# Reading a nanobody interface, mutation by mutation

A leucine on a β-strand offers the starting nanobody both a greasy side chain and a backbone available for hydrogen bonding. It belongs to the target, an ATP-dependent DNA ligase family profile domain-containing protein from a Myxococcota bacterium. All structures here are computed, and every binding effect is a prediction drawn from them.

Target: MNTPMLLKNFEDTPVRYPLWVERKHDGIRAVVLVDEAGRGTAWSRYGRPLPAAQGIADQVAATMGPGHVVDGELDAGSWGLTQSAIKRKDPAGLVYRPWDALTLSEWTAGLSEAHLMKRRARLDVLRGVPGVEVVDGLLVLNEAALGVCFTDAIERKFEGVVIKDLHAPYVCGVRSGMWQKLKMGRREEW

Starting nanobody: QVQLQESGGGLVQPGGSLRLSCAASGSISNILARGWYRQAPGKQREPVAISMGSSYTNYAEPVKGRFTISRDNAQNKVYLQMNSLKPEDTAVYYCWLLDENEDKDSWGQGTQVTVSS

The predicted pose of the binder on its target:
């Protein structure tokens, strides 16, 4: 089983503008796989089953149809509450926040060469699905605009922002500099 | 495949205005983002203005307040209204878009804008 693409800490290294910028939630990574028969299952970033999210996986499968893989995170209000819900296999209060999608073919190959916006467009059918809240973002053209997005995210009580290179492929299992996190105060591993 | 054709470039005096137009054709399904880049002599190509969604726009700092991006979705056209032009705006201007049908972004061949007295 492939594993999802990972983030690096923000670095003062060259990035290509424009960048896609999302607010960073404090949840637990979850991959929803919809097989060729149209059956949905939810998996941790390490490939372990997430039974607490089976209802979410069923709704994703019913909406998107067969042959899709959705990448996002589960959130029950805080990291601790989310971890407790997963451990107890308790679906109550659990929200799924997707930010990327691959075809099952692309996931099996470990690579999608589609640009970020094309991959994200696959998520549009999930908008309005109960328990699913697609993560949105903005294209920013420079560091000043990125700073505005970061300040707004902090004021709204998010952990910070995630910045994504618009053109970089999705590569399973890779901690890519093409996806970076920017948090208040320090850099952290994912 | 998506093809982009720019027009409206030319020579203009400082303080003048130009309106660039970009016509998109080919296998267009859903334009997810569109915009304009420019490349001045000896410099890297840089984004100038981007439009996405129903109302989101973003501009490079040197052009903010002077340039306006707009679009005609029915005709698959993108425009750049360029006012109060300065010699520093001299560049080749490129139309750019991301379509749901393509794995990569699409680029026009460029139109020259020269601001000189």

Numbering is sequential along each chain, without an antibody scheme. The binder's CDR2 loop lies against that leucine, target Leu139, while CDR1 and CDR3 meet target His115, Met117 and Lys118. Each candidate mutates the best design so far, initially the starting nanobody, and is compared with it.

## Arginine in place of Tyr56, serine in place of Asn58, proline in place of Lys104

Q: Would these mutations disrupt binding?

A: Yes, predicted binding is badly disrupted. Binder Tyr56 originally touches target Leu138 and hydrogen-bonds to the Leu139 backbone, Asn58 meets target Leu141, and Lys104 only grazes the surface. The candidate has no reliable placement, and no single mutation can be blamed.

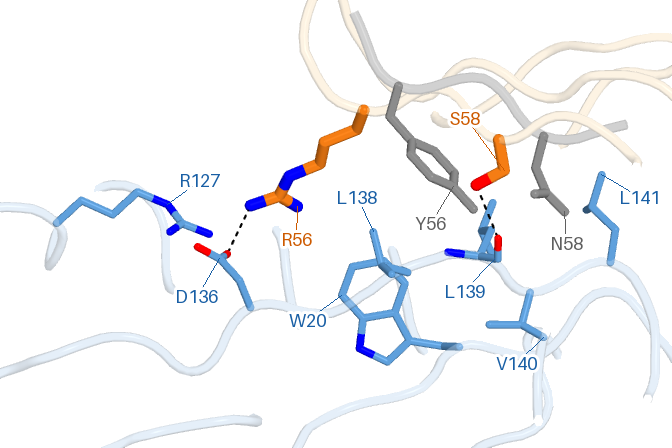
Arginine 56 and serine 58 near target Leu138, Leu139 and Leu141, with old side chains gray, new ones orange and target residues blue. The close-ups each come from a single predicted structure, whose polar contacts are dashed; the description keeps to bonds found in a majority of the models.

## Tryptophan in place of Leu32, aspartate in place of Asn58, methionine in place of Leu98

Q: Do these mutations make the binder stickier?

A: No, far less sticky in the model. Binder Leu32 and Leu98 both rest on target Met117. Tryptophan may crowd that patch, and aspartate brings charge beside target Leu141, but no dependable pose emerges to check either idea.

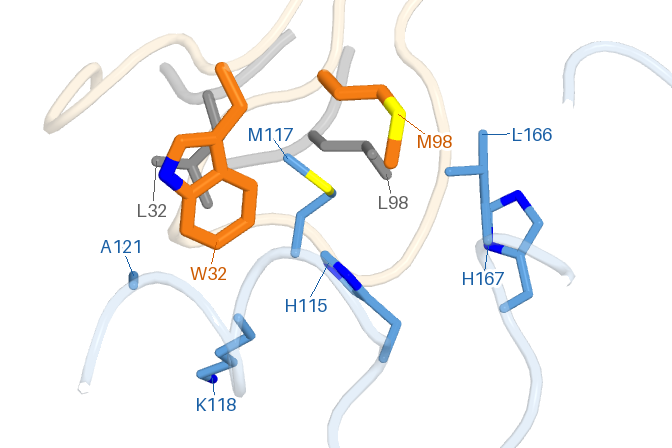
Tryptophan 32 and methionine 98 near target His115, Met117 and Lys118.

## Isoleucine in place of Leu32

Q: Does binding get worse or better?

A: Much worse, the prediction says. Binder Leu32 fits against target Met117, Lys118 and Ala121. Isoleucine is equally greasy but branches nearer the backbone, so the loss of a convincing pose suggests that shape matters here.

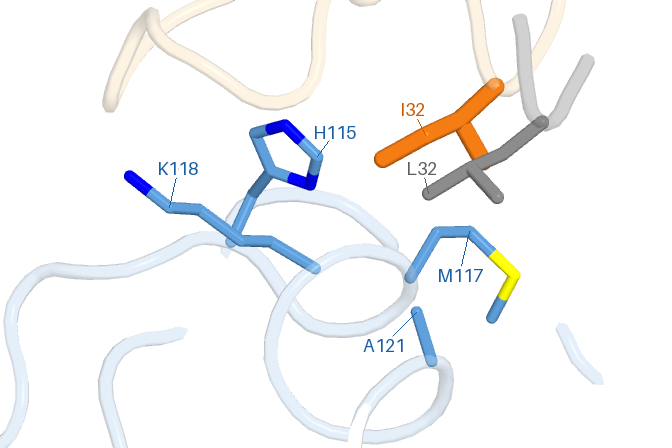
Isoleucine 32 near target Met117, Lys118 and Ala121.

## Histidine in place of Leu32, phenylalanine in place of Ile50, tyrosine in place of Glu102

Q: Should this combination be avoided?

A: Yes, predicted binding drops steeply, leaving the pose uncertain. Rings replace both Leu32 and Ile50, which sits against target Pro18 and Leu139, and may fit poorly. Binder Glu102 bonds to target His115 through its backbone, so tyrosine's effect is harder to judge.

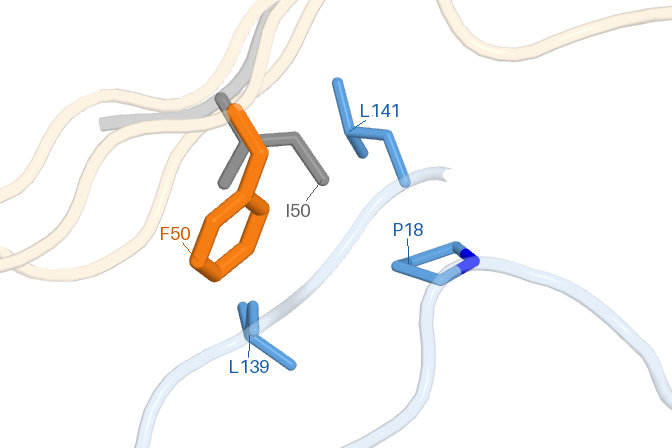
Phenylalanine 50, overlaid on the earlier pose, near target Pro18, Leu139 and Leu141.

## Serine in place of Ala33

Q: What's the binding verdict?

A: Unfavorable: much weaker predicted binding, with no settled pose. Binder Ala33 has no persistent target contact, so the contacts do not explain why one added hydroxyl costs so much.

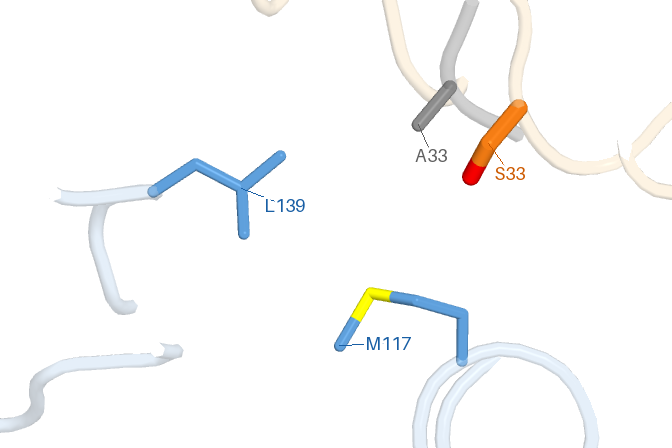
Serine 33 near target Met117 and Leu139.

## Lysine in place of Asn101, aspartate in place of Glu102, tyrosine in place of Asp105

Q: Would these CDR3 mutations disrupt binding?

A: Yes, severely, according to the model, which cannot place the candidate reliably. Binder Asp105 originally hydrogen-bonds to target His167, and Asn101 brushes target Lys118. Losing that bond or bringing two lysines together could each contribute.

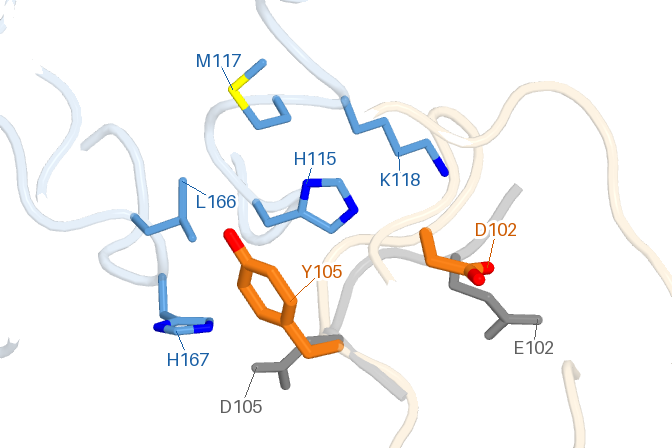
Tyrosine 105 and aspartate 102, overlaid on the earlier pose, near target His115, Lys118 and His167.

## Lysine in place of Ala33, tyrosine in place of Trp96, glutamate in place of Asp99

Q: Does this trio make the binder stickier?

A: No, it is predicted to be far less sticky. Binder Trp96 leans on target Leu166, and the Asp99 backbone bonds to target His115. A smaller ring or a long, charged residue at 33 might unsettle this arrangement; no trustworthy pose shows which.

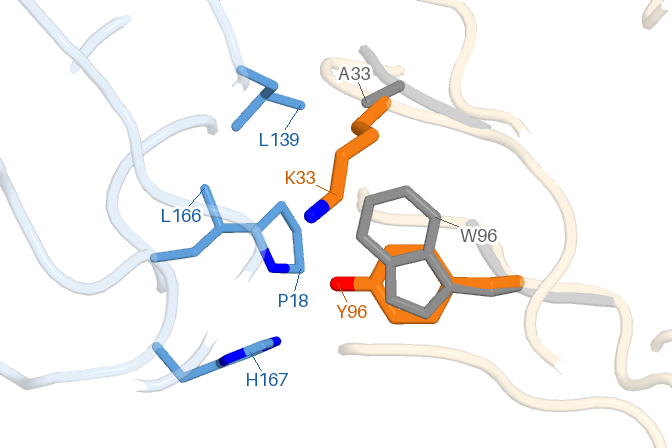
Tyrosine 96 and lysine 33, overlaid on the earlier pose, near target Leu139, Leu166 and His167.

## Serine in place of Asn58, serine in place of Glu102, proline in place of Lys104

Q: Can you tell me whether binding gets worse or better?

A: Worse, most likely, and the computed pose is doubtful. Binder Asn58 and Glu102 previously meet target Leu141 and His115. Proline restricts the backbone and could distort CDR3, though its effect is not isolated.

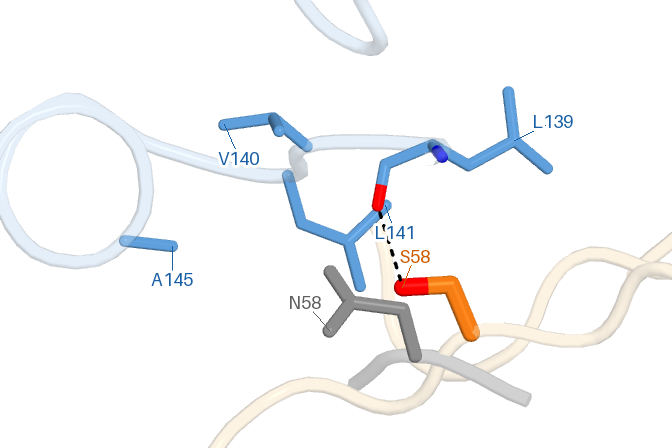
Serine 58 near target Leu139, Val140 and Leu141.

## Arginine in place of Tyr56

Q: Should this mutation be avoided?

A: No, it boosts predicted binding and is carried forward. Binder Arg56 gives up tyrosine's contacts with target Leu138 and Leu139 without forming lasting replacements, while Asn58 gains contact with Leu139. CDR2 may settle differently, but the contacts leave the gain largely unexplained.

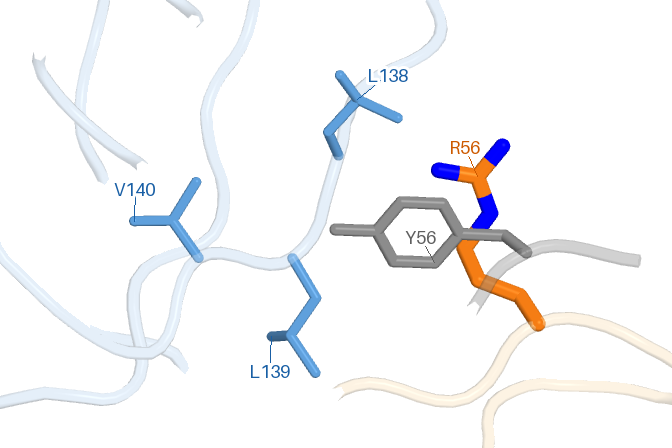
Arginine 56 near target Leu138, Leu139 and Val140.

## Threonine in place of Asp105

Q: What's the verdict on this mutation?

A: Unfavorable: modelled binding is far weaker, without a credible pose. In the best design so far, binder Asp105 touches target His115 and hydrogen-bonds to His167. Its carboxylate probably suits these histidines better than threonine or the earlier tyrosine.

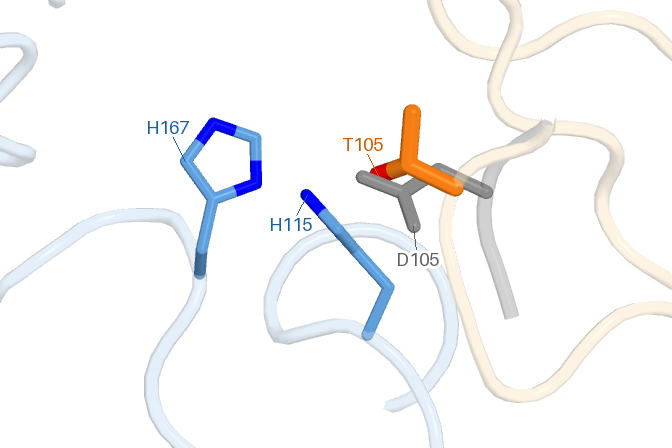
Threonine 105, overlaid on the earlier pose, near target His115 and His167.

## Leucine in place of Tyr59, tyrosine in place of Trp96, lysine in place of Asp103

Q: Would this set disrupt binding?

A: Yes, predicted binding falls sharply and the placement becomes unreliable. Binder Tyr59 is peripheral, but Trp96 now touches target His115 and His167. Asp103 lies near target Glu106, so lysine could relieve repulsion, yet it might equally be repelled by target Lys118.

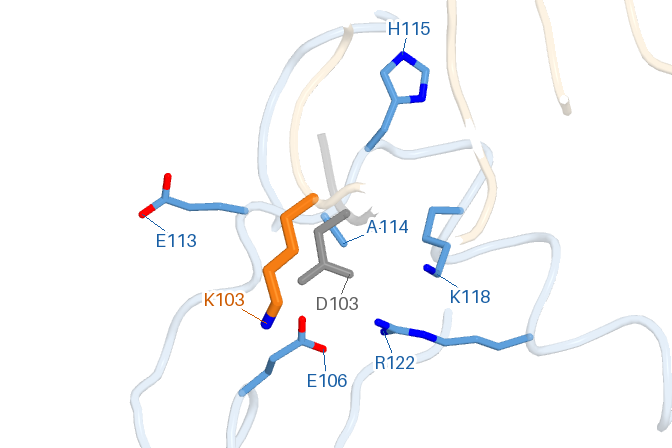
Lysine 103, overlaid on the earlier pose, near target Glu106, His115 and Lys118.

## Arginine in place of Asn30, glycine in place of Ser55, leucine in place of Glu100

Q: Do these mutations make the binder stickier?

A: Yes, stickier by prediction, and all three are kept. Binder Arg30 forms a salt bridge with target Asp124, where asparagine had no stable partner. Leu100 preserves a backbone hydrogen bond to target Lys118, and position 55 still makes no steady contact. Binder Leu32 regains its contacts with target Met117, Lys118 and Ala121, while Met52 leaves Met117. The salt bridge plausibly helps, but credit belongs to the group.

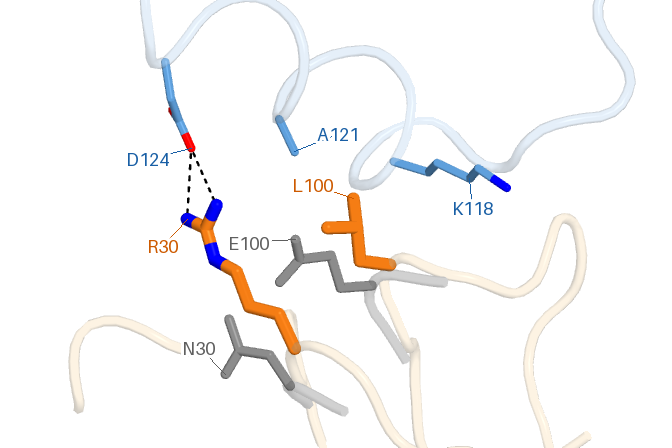
Leucine 100 and arginine 30 near target Lys118, Ala121 and Asp124.

## Valine in place of Ile50, alanine in place of Arg56, tyrosine in place of Lys104

Q: Does binding get worse or better with this candidate?

A: Far worse, most likely, with no firm pose in the model. By now binder Arg56 touches target Leu138 and Lys104 pairs with target Glu113. The mutations remove that charge pair and shorten two side chains near the strand, including Ile50 against target Pro18 and Leu139.

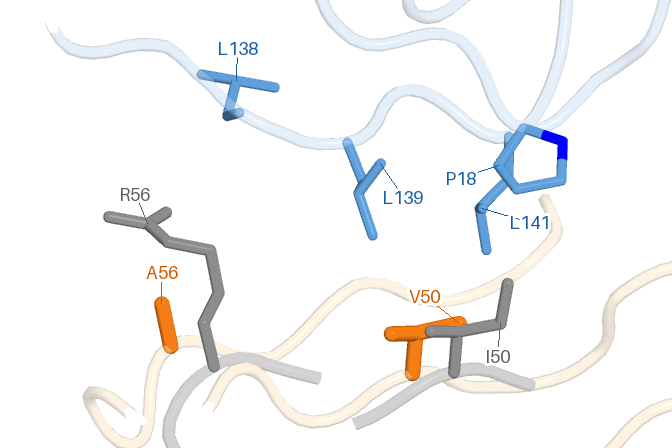
Valine 50 and alanine 56 near target Pro18, Leu138 and Leu139.

## Glutamine in place of Met52, serine in place of Asn58, valine in place of Glu102

Q: Should these mutations be avoided?

A: No, predicted binding improves, and all three stay. Binder Met52 and Asn58 merely rest against the strand. Gln52 now hydrogen-bonds to the backbones of target Gly137 and Leu139, and Ser58 to that of Leu139, which probably satisfies exposed polar groups. The backbone bond from binder position 102 shifts from target His115 to Lys118, while Leu100 loses its own. Binder Ala33 also reaches target Met117, and Glu61 reaches target Ala144 and Ala145.

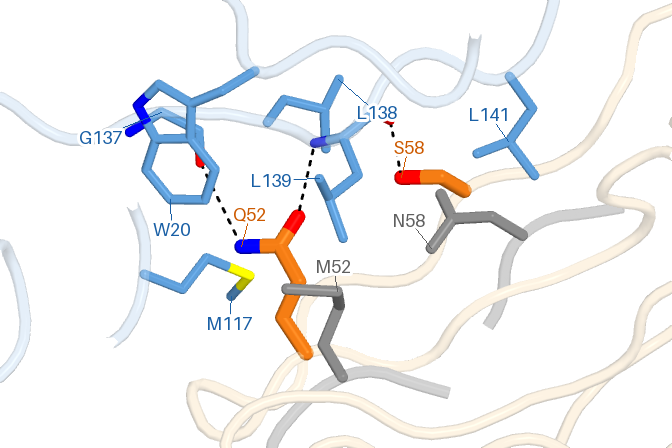
Glutamine 52 and serine 58 near target Gly137, Leu139 and Leu141.

## Tyrosine in place of Arg30, tyrosine in place of Ala33, aspartate in place of Ile50

Q: What's the binding verdict on this trio?

A: Unfavorable: a large predicted loss, and no clear pose. The salt bridge to target Asp124 goes, a bulky ring replaces the methyl beside target Met117, and a charge enters the greasy patch of target Pro18, Leu139 and Leu141. Any could be responsible.

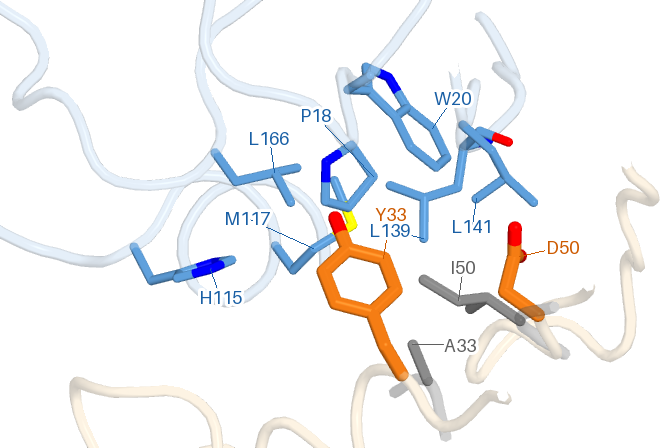
Tyrosine 33 and aspartate 50 near target Pro18, Met117 and Leu139.

## Asparagine in place of Ser58

Q: Would this reversion disrupt binding?

A: Yes, predicted binding is heavily disrupted. Binder Asn58 touches target Leu138, Leu139 and Leu141 but lacks serine's hydrogen bond to the Leu139 backbone, and Ile50 loses contact with Leu139. The small hydroxyl seems to matter in this setting. Serine's earlier poor showings both include proline at 104, which casts suspicion on the proline.

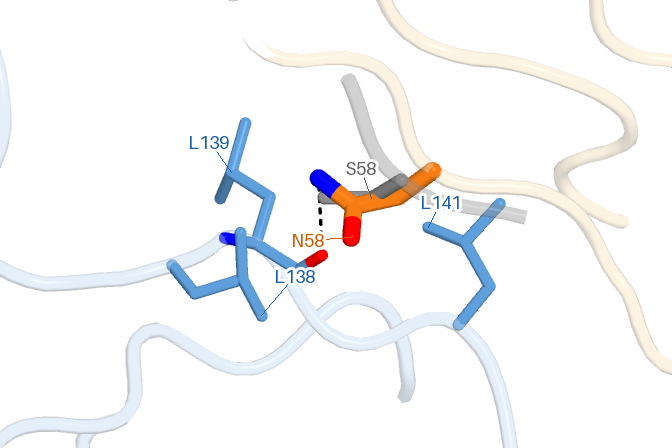
Asparagine 58 near target Leu138, Leu139 and Leu141.

## Valine in place of Arg30, aspartate in place of Ser58, proline in place of Leu100

Q: Does this combination make the binder stickier?

A: No, much less sticky in the model, with the pose unresolved. Valine cannot pair with target Asp124, aspartate cannot donate a hydrogen bond to the Leu139 backbone as serine can, and proline may bend CDR3 where Leu100 meets target Lys118.

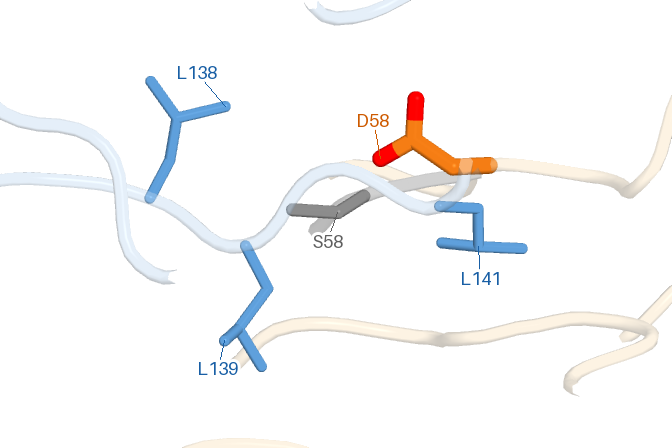
Aspartate 58 near target Leu138, Leu139 and Leu141.

## The resulting design

The best design overall carries Arg30, Gln52, Gly55, Arg56, Ser58, Leu100 and Val102. It is predicted to bind far better than the start, with a confidently modelled interface. Here binder Arg56 forms a salt bridge with target Asp136 and a hydrogen bond to the Gly137 backbone.

Final nanobody: QVQLQESGGGLVQPGGSLRLSCAASGSISRILARGWYRQAPGKQREPVAISQGSGRTSYAEPVKGRFTISRDNAQNKVYLQMNSLKPEDTAVYYCWLLDLNVDKDSWGQGTQVTVSS

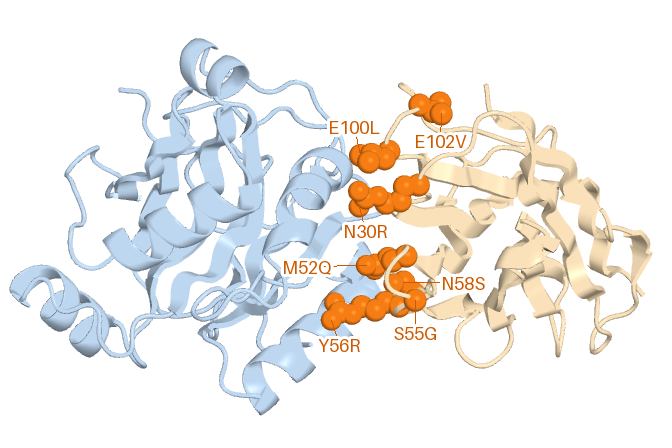
The final complex, with the target pale blue, the binder pale orange and side chains that differ from the start as orange spheres.

## What this target wants

The predictions favor polar partners for the backbone of target Gly137 and Leu139: binder Gln52 and, with the most direct evidence, Ser58. Around these, they favor nonpolar packing, with binder Pro47 and Ile50 against target Pro18 and Leu141, and Leu32, Ala33 and Leu98 against target Met117. Binder arginines at 30 and 56 complement target Asp124 and Asp136, while Leu100 and the Val102 backbone engage target Lys118.

The predictions argue against isoleucine at binder position 32, serine at 33, threonine at 105 and a return to asparagine at 58, each tested alone. CDR3 prolines, aspartate at 50 or 58, and rings at 32, 33 or 50 also look unpromising, though they appear only alongside other mutations.